# Fitting a nanobody to the helical face of an MIT domain

How does a binder grip a surface where positive, negative and oily side chains lie close together? Covering a charge costs it water, so each one needs a partner or a way out to solvent. That is the problem at this largely helical site on an MIT domain-containing protein from a Patescibacteria bacterium.

Target sequence: MEIETGKFKKARQLDTILEKADQEKDPKRAIDYYLEAFSFITRNNFELERKDEIKNKIKALQARIELGIPSDKS

Starting nanobody (VHH): DVQLQESGGGSVQAGGSLTLSCTASGLTSSDTRMGWYRQAPGKERELIATIMDDGRIGYKDSVQGRFIITRDNTGDNTKSTVTLQMNRLKPEDTAVYYCNTRDYLTRDNTWGQGTRVTVSS

Co-folded model of the target and the binder:
């Protein structure tokens, strides 16, 4: 039985997905997690303002994995 | 529905130039990667040039320095045109060239019909 509010549970679920995305070293898998977060936000109509930030992360990762665009790793 | 219209293929002597064009229409947003693939007879289709909606570009090593991709998003988010300028063409550039769009968010792919490029020695 759920003992947390739906909004509180959704916030924790989103944070978990984003933490996985942020920590993932494989850019293809990181994109998968960011897309999961984007879909979660859309489906739940929750924290919509974060969608642009997530899109920017996806675009940066896509640029890294296509045709030799250099990684910004030191 | 996304629609792609490709043009510009044909035959050219080695050392020559061709320009391919592709217009994508019916886009739901400009959040797309557009690219050019090619497929030579008996070979797998390969990505040779890609361009993001924010202007970032990638090239396969075999075309780097000879091919130039550019992108023009017209004044709304539903249409984009990408151009591939191919210079110093070699017989090994002979292939069918395909324009492709990929939506970053839906992962939907749309492919053009292909345009043939033949480079004679």
């Amino acid at each position: 039985m759920e003992i947390e509010t739906g909004k509180f549970k959704k916030a924790r679920q989103l944070d978990t997905i984003l933490e996985k995305a942020d920590q993932e070293k494989d850019p293809k898998r990181a994109i998968d997690y960011y897309l999961e977060a984007f879909s979660f936000i859309t489906r739940n109509n929750f924290e919509l303002e974060r969608k642009d930030e997530i899109k920017n992360k996806i675009k940066a990762l896509q640029a890294r994995i296509e045709l030799g665009i250099p990684s910004d790793k030191s | 529905d996304v629609q792609l219209q490709e043009s510009g293929g044909g035959s050219v002597q080695a050392g020559g130039s061709l320009t391919l064009s592709c217009t994508a229409s019916g886009l739901t947003s400009s959040d797309t990667r557009m690219g050019w693939y090619r497929q030579a007879p008996g070979k797998e289709r390969e990505l040779i040039a890609t361009i993001m909606d924010d202007g970032r570009i990638g090239y396969k090593d075999s075309v780097q320095g000879r091919f130039i991709i550019t992108r023009d998003n017209t004044g709304d988010n539903t249409k984009s045109t990408v151009t591939l300028q191919m210079n110093r063409l070699k017989p090994e550039d002979t292939a069918v060239y395909y324009c492709n769009t990929r939506d970053y968010l839906t992962r939907d792919n749309t492919w053009g019909q292909g345009t043939r490029v033949t480079v004679s020695s």

All structures and changes in binding described here are computed predictions, not measurements. Numbering is sequential along each chain, not an antibody scheme. Mutations are always in the binder, and each step is compared with the baseline, the best design so far.

All three binding loops start in contact. In CDR1, Asp31 forms salt bridges with target Lys55 and Lys59, and Arg33 with target Glu66. In CDR2, Asp53 also pairs with target Lys59. CDR3 lays Tyr104 against target Lys59 and Gln62, and Leu105 against target Phe38 and Lys55.

## The CDR1 charges and the edge of CDR2

Would changing aspartate 31 to glutamine and tyrosine 59 to isoleucine give a better binder? No, the prediction is a worse one.

Glutamine cannot replace the salt bridges from Asp31 to target Lys55 and Lys59, while binder Tyr59 has no steady contact to lose. The missing charge is a plausible cause, but the mutations come together and the variant cannot be placed reliably.

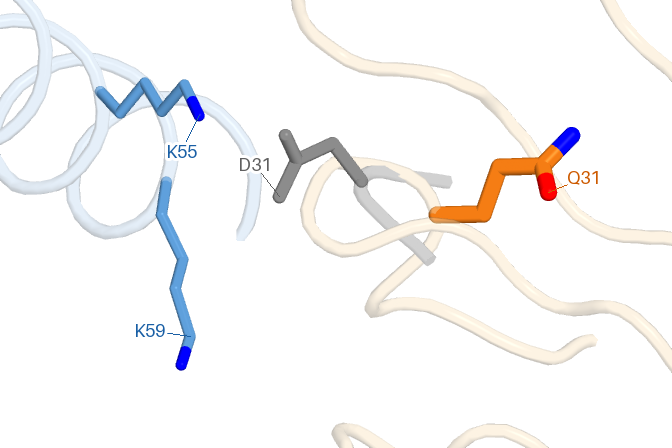
Aspartate 31 to glutamine, with the old side chain gray, the new one orange, and target Lys55 and Lys59 blue. Throughout, dashed lines are the polar contacts of just the one model drawn; a bond that most other predictions lack is treated as absent in the text.

How does a design with arginine 33 to glutamine, isoleucine 57 to valine, glycine 58 to serine and tyrosine 59 to tryptophan compare with the baseline? It probably underperforms.

Of these binder residues, only Arg33 has a firm contact, packing and pairing with target Glu66; Gly58 just grazes target Leu67. Losing the ion pair may matter most, though no dependable structure shows it.

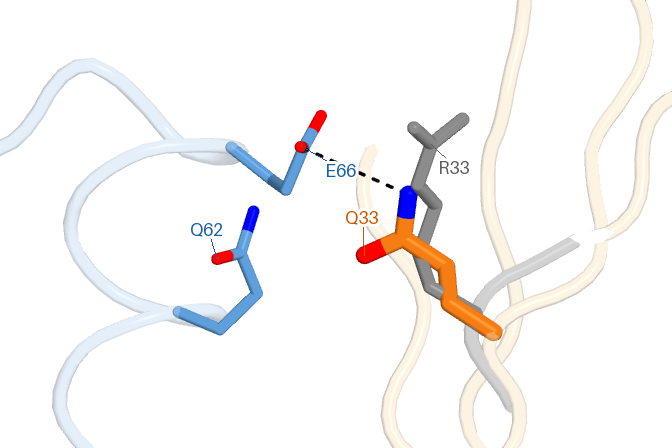
Arginine 33 to glutamine, with target Gln62 and Glu66.

Does changing isoleucine 57 to proline and tyrosine 59 to phenylalanine help or hurt? It helps predicted binding, and both mutations enter the baseline.

Binder position 57 still has no steady contact, Phe59 now brushes target Leu67, and binder Met52 stops packing against target Ala63. These small changes hardly explain the gain. Proline may stiffen the backbone, or a ring without its hydroxyl may suit the leucine, but neither mutation can take sole credit.

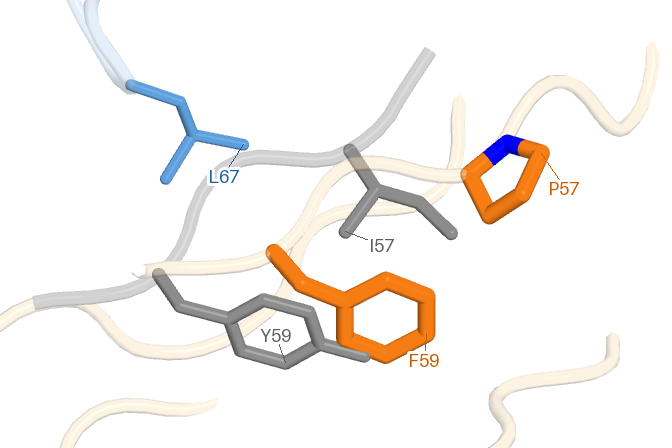
Tyrosine 59 to phenylalanine and isoleucine 57 to proline, with target Leu67.

## Ion pairs and packing across the three loops

Would arginine 33 to tyrosine, aspartate 53 to proline, glycine 58 to alanine and tyrosine 104 to threonine make a better binder? No, a far worse one is predicted.

The binder gives up the charges that pair Arg33 with target Glu66 and Asp53 with target Lys59. It also loses the ring lying against target Lys59 and Gln62. Any of these could contribute, and the new arrangement is uncertain.

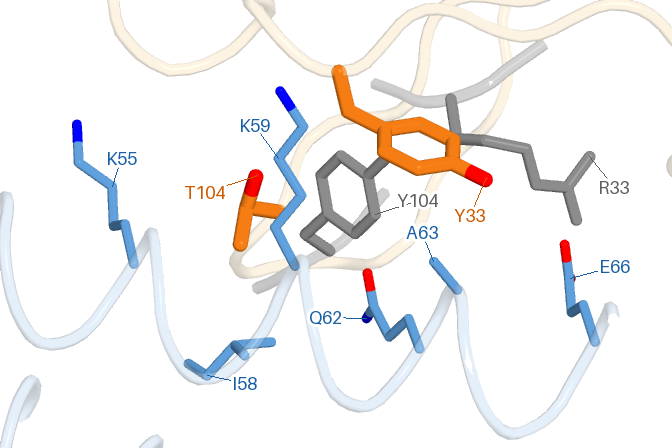
Tyrosine 104 to threonine and arginine 33 to tyrosine, with target residues including Lys59, Gln62 and Glu66.

How does arginine 56 to serine fare against the baseline? It probably underperforms by a wide margin.

Binder Arg56 has no steady target contact in this baseline, and the variant has no trustworthy pose, so contacts do not explain the loss. A longer-range electrostatic effect or a role in shaping CDR2 is possible.

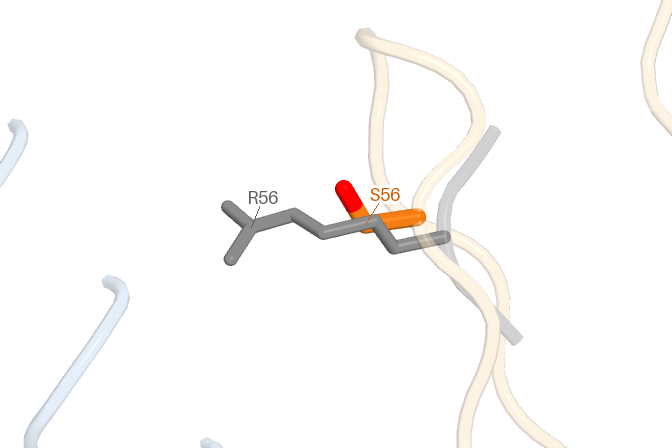
Arginine 56 to serine, with no target residue close enough to draw.

Does aspartate 31 to glutamate help or hurt? It hurts, by the prediction.

Either acid packs against target Lys55 and forms a salt bridge with it, and binder Arg102 even gains a bridge to target Glu66. Nothing in the contacts accounts for the decline. Perhaps the longer, more flexible side chain costs more to hold in place.

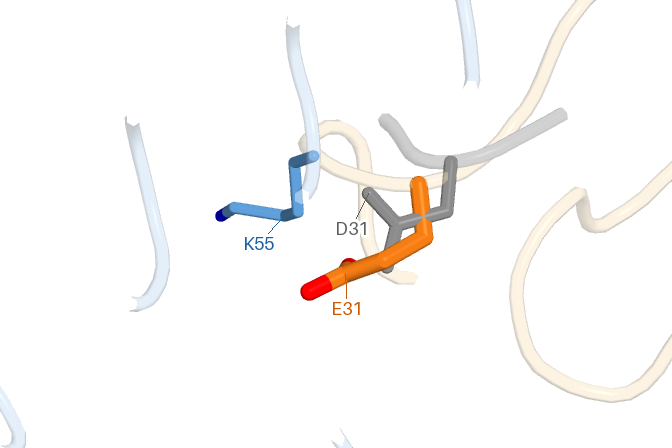
Aspartate 31 to glutamate, with target Lys55.

Would ordering arginine 33 to threonine with leucine 105 to tyrosine yield a better binder? No, it is expected to be much worse.

Threonine cannot keep the salt bridge to target Glu66. Binder Leu105 nestles against target Leu35, Phe38 and Lys55, a largely nonpolar patch that may fit a bigger, hydroxyl-bearing ring poorly. The variant's placement is unresolved, and the two effects cannot be separated.

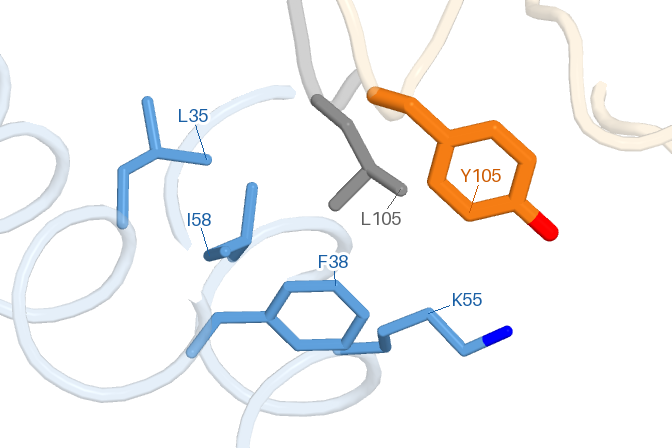
Leucine 105 to tyrosine, laid onto the earlier design's pose, with target Leu35, Phe38, Lys55 and Ile58.

How do glycine 58 to methionine and phenylalanine 59 to glycine measure up? Together they probably fall far below the baseline.

Both original residues touch target Leu67 only lightly, and no reliable model shows their replacements. Trading a ring for glycine could loosen this end of CDR2, but such faint contacts leave the cause open.

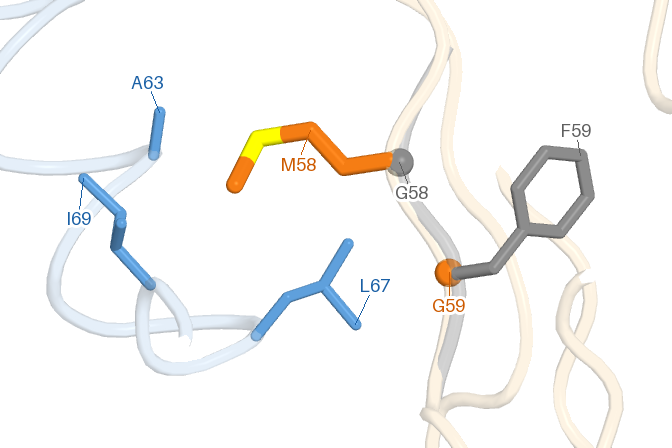
Glycine 58 to methionine and phenylalanine 59 to glycine, laid onto the earlier pose, with target Ala63, Leu67 and Ile69.

Do phenylalanine 59 to tyrosine and tyrosine 104 to phenylalanine help or hurt? They hurt predicted binding badly.

One hydroxyl returns at binder position 59, near target Leu67, and another leaves the ring that rests on target Lys59 and Gln62. Those polar neighbors may favor tyrosine at binder position 104. However, no hydrogen bond from it is identified, and the variant settles into no clear pose.

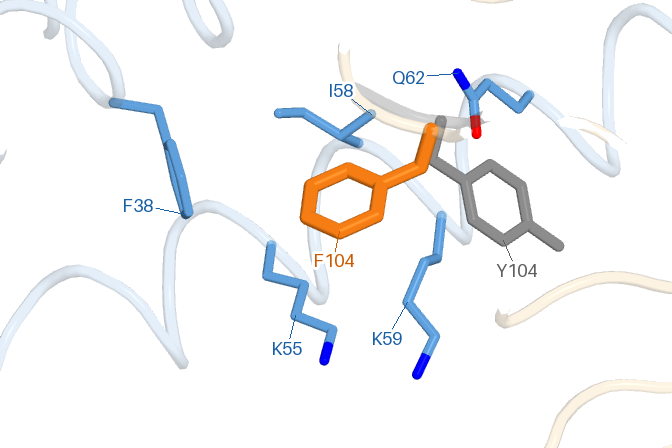
Tyrosine 104 to phenylalanine, with target Phe38, Lys55, Ile58, Lys59 and Gln62.

Would aspartate 31 to arginine and aspartate 53 to tryptophan improve the binder? No, the computed result is far worse.

Binder Asp31 pairs with target Lys55, and Asp53 with target Lys59. This step replaces the acids with a positive charge and a bulky neutral ring. Lost attraction and added repulsion are a reasonable inference, although the resulting geometry is unknown.

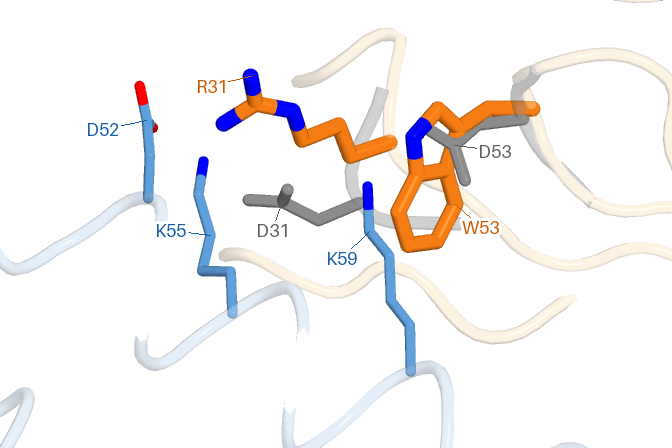
Aspartate 31 to arginine and aspartate 53 to tryptophan, laid onto the earlier pose, with target Asp52, Lys55 and Lys59.

Where do aspartate 53 to tyrosine and tyrosine 104 to phenylalanine leave the design? Probably far behind the baseline.

Both mutations alter partners of target Lys59, removing the acid that pairs with it and the hydroxyl of the ring beside it. That could leave the lysine's charge poorly accommodated, but there is no convincing complex to inspect.

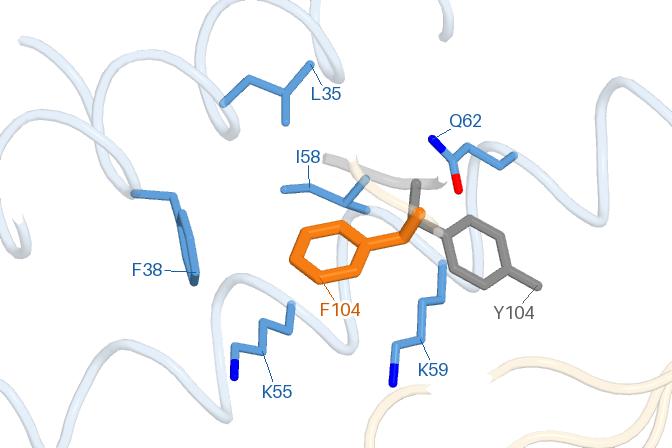
Tyrosine 104 to phenylalanine, with target residues including Leu35, Phe38, Lys59 and Gln62.

Does combining arginine 33 to leucine, arginine 56 to proline, phenylalanine 59 to tyrosine and tyrosine 104 to phenylalanine help or hurt? It is predicted to hurt.

Leucine offers target Glu66 no counter-charge, and proline restricts the CDR2 backbone. Yet the loss is smaller than with the two aromatic swaps alone. With the pose in doubt, contacts cannot say why, and the effects do not appear simply to add.

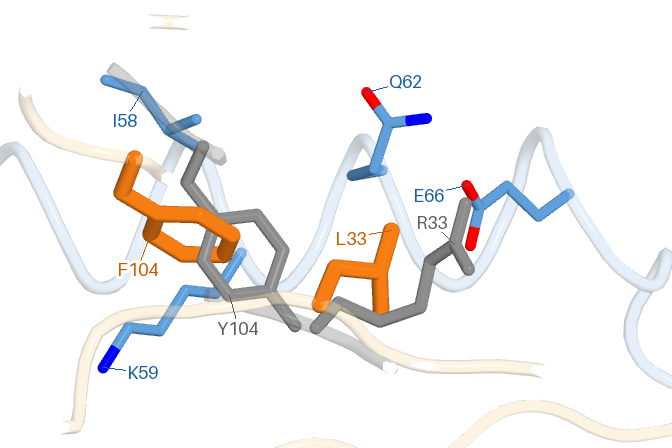
Tyrosine 104 to phenylalanine and arginine 33 to leucine, laid onto the earlier pose, with target Ile58, Lys59, Gln62 and Glu66.

## Along the target from Lys59 to Ile69

Would glycine 58 to glutamine give a better binder? No, an equivalent one is predicted, so the baseline keeps glycine.

Where glycine skims target Leu67, glutamine packs against both target Ala63 and Leu67. There is room for a side chain here, but the extra contact may only repay the cost of confining a flexible, polar group.

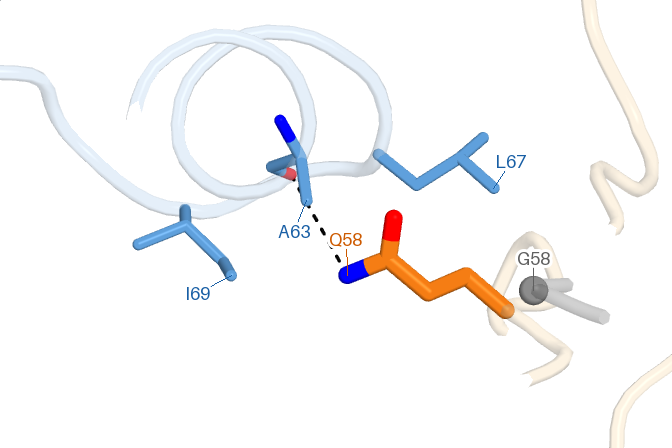
Glycine 58 to glutamine, with target Ala63, Leu67 and Ile69.

How does the set of aspartate 31 to glutamate, methionine 52 to lysine, phenylalanine 59 to valine and tyrosine 104 to lysine compare? It probably underperforms the baseline severely.

Binder Met52 and Tyr104 both lie against target Lys59, so lysines there would crowd like charges together. Glutamate at binder position 31 is already unfavorable alone. Repulsion is plausible, though the variant cannot be positioned with confidence.

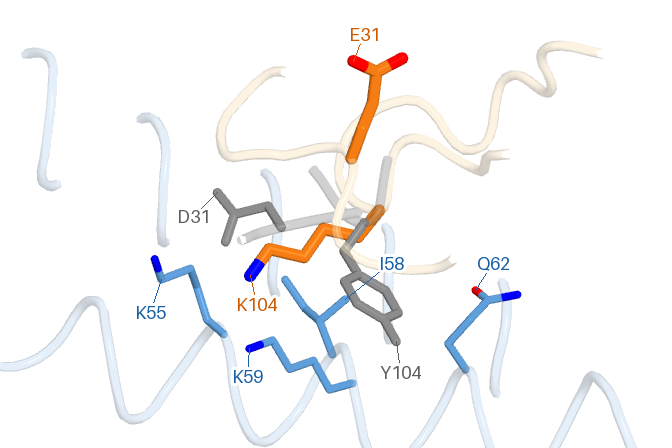
Tyrosine 104 to lysine and aspartate 31 to glutamate, laid onto the earlier pose, with target Lys55, Ile58, Lys59 and Gln62.

Does arginine 102 to phenylalanine help or hurt? It helps greatly in the prediction, and Phe102 joins the baseline.

This CDR3 position packs against target Gln62 before and after, so the gain belongs to one mutation but involves no new partner for it. A rigid, neutral ring may cover the glutamine without the cost of stripping water from arginine. It may also relieve repulsion with binder Arg33.

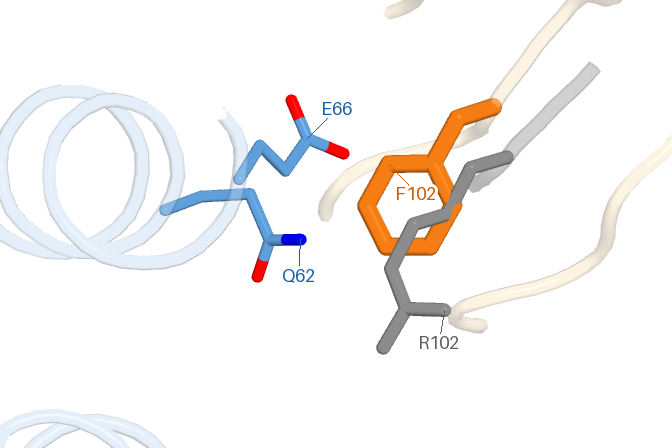
Arginine 102 to phenylalanine, with target Gln62 and Glu66.

Would arginine 33 to asparagine, threonine 50 to histidine, tyrosine 104 to phenylalanine and arginine 107 to proline make a better binder? No, the modelled binder is far worse.

Two salt bridges become impossible: binder Arg33 to target Glu66, and binder Arg107 to target Asp32. Arg107 also rests against target Leu35, and proline could distort CDR3. Histidine adds bulk where Thr50 lightly meets target Glu66 and Leu67. No secure pose emerges to narrow the possibilities.

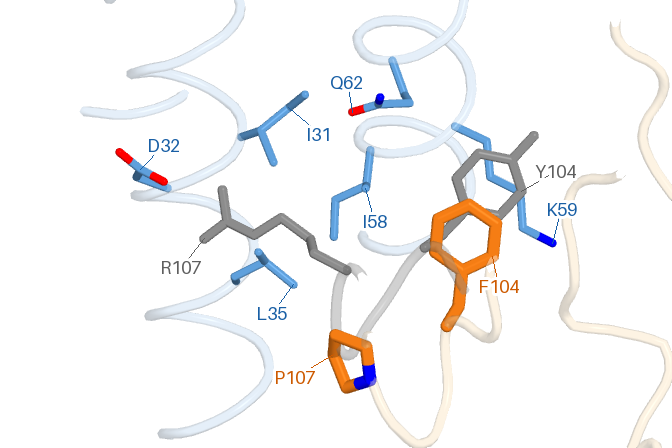
Tyrosine 104 to phenylalanine and arginine 107 to proline, laid onto the earlier pose, with target residues including Asp32, Leu35, Lys59 and Gln62.

How does glycine 55 to leucine stand against the baseline? It probably does much worse.

Binder Gly55 makes no lasting contact, and the variant's placement is unreliable, so contacts offer no explanation. With its present neighbors, the CDR2 turn may have trouble accommodating a large side chain.

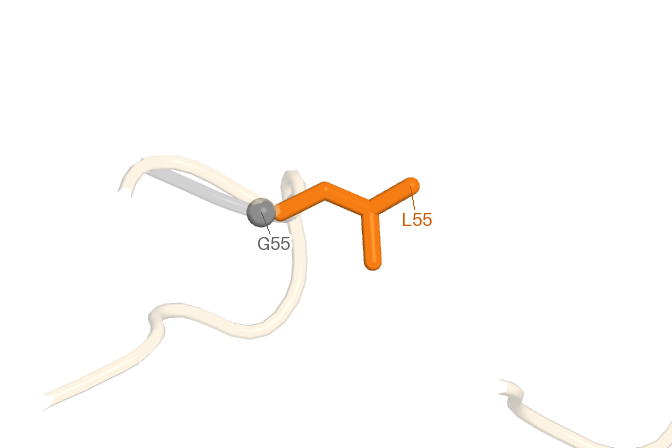
Glycine 55 to leucine, with no target residue near enough to draw.

Does arginine 33 to glutamate help or hurt? It sharply hurts predicted binding.

Binder Arg33 both packs against target Glu66 and balances its charge, whereas glutamate would set acid against acid. The new geometry is uncertain, but this single mutation supports a need for positive charge here, as is consistent with every other step that removes Arg33.

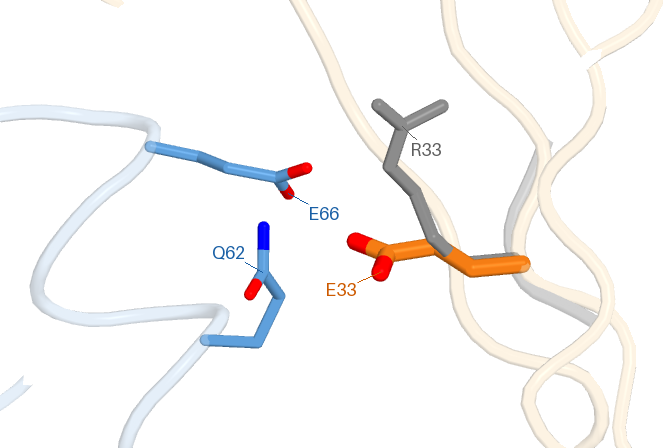
Arginine 33 to glutamate, laid onto the earlier pose, with target Gln62 and Glu66.

Would methionine 52 to phenylalanine, glycine 55 to leucine, glycine 58 to arginine and leucine 105 to isoleucine give a better binder? Yes, a better one is predicted, and all four are kept.

Binder Phe52 retains methionine's contact with target Lys59 and extends over target Gln62 and Ala63, while Leu55 now leans on that same lysine. Where glycine only grazes target Leu67, Arg58 stretches across target Ala63, Leu67 and Ile69 and hydrogen bonds to the backbone of target Gly68. Binder Ile105 keeps target Phe38 and Lys55 and adds target Ile58.

The pose shifts too. Binder Thr50 packs against target Glu66, and Asp54 gains a salt bridge with target Lys59. Binder Tyr104 leaves target Gln62, while Arg107 hydrogen bonds to that glutamine and loses its bridge to target Asp32. The new neighbors or the shift may explain why Leu55, so damaging alone, is tolerated here. No one mutation can claim the gain.

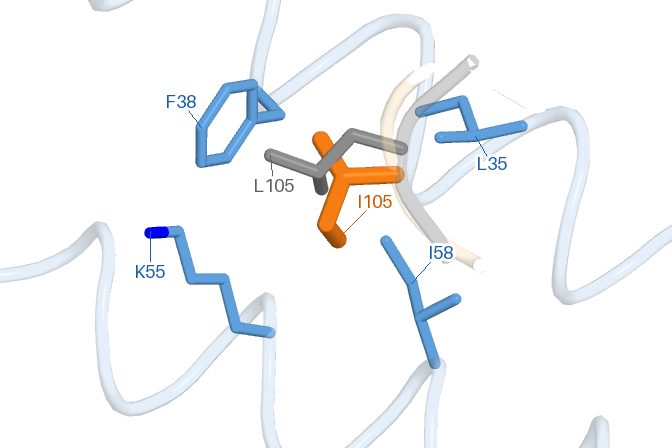
Leucine 105 to isoleucine, with target Leu35, Phe38, Lys55 and Ile58.

## The whole interface

The best design carries Phe52, Leu55, Pro57, Arg58, Phe59, Phe102 and Ile105. It is predicted to bind far better than the starting nanobody, and its interface is modelled with confidence.

Final sequence: DVQLQESGGGSVQAGGSLTLSCTASGLTSSDTRMGWYRQAPGKERELIATIFDDLRPRFKDSVQGRFIITRDNTGDNTKSTVTLQMNRLKPEDTAVYYCNTFDYITRDNTWGQGTRVTVSS

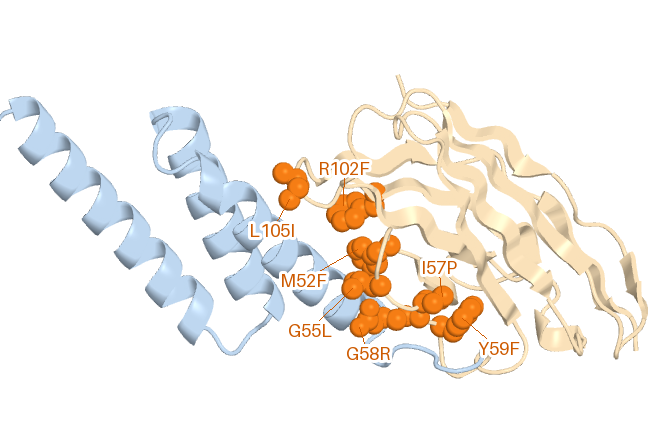
The whole final complex, with the target pale blue, the binder pale orange, and side chains that differ from the start as orange spheres.

What does this target want from a binder? The predictions favor matched charges: aspartate at binder position 31 for target Lys55, aspartates at binder positions 53 and 54 for target Lys59, and binder Arg33 for target Glu66. They also favor keeping binder Arg56, which pairs with target Asp72 in the final model.

Around those charges, they favor nonpolar packing. The clearest case is binder Phe102 on target Gln62. Supported only as a group are Phe52 and Leu55 around target Lys59, Ile105 against target Phe38 and Ile58, and the long Arg58 across the target's Leu67 to Ile69 loop. Binder Tyr104 stays on target Lys59 and Arg107 on target Leu35, while Thr50 and framework Leu47 cover target Glu66 and Leu67.

The predictions argue against removing or reversing the matched charges, lengthening binder Asp31, or placing positive side chains beside the target's lysines. Every step that replaces binder Tyr104 loses ground, although none changes it alone. Leucine at binder position 55 is best avoided on its own, since it appears in a favored design only with its accompanying mutations.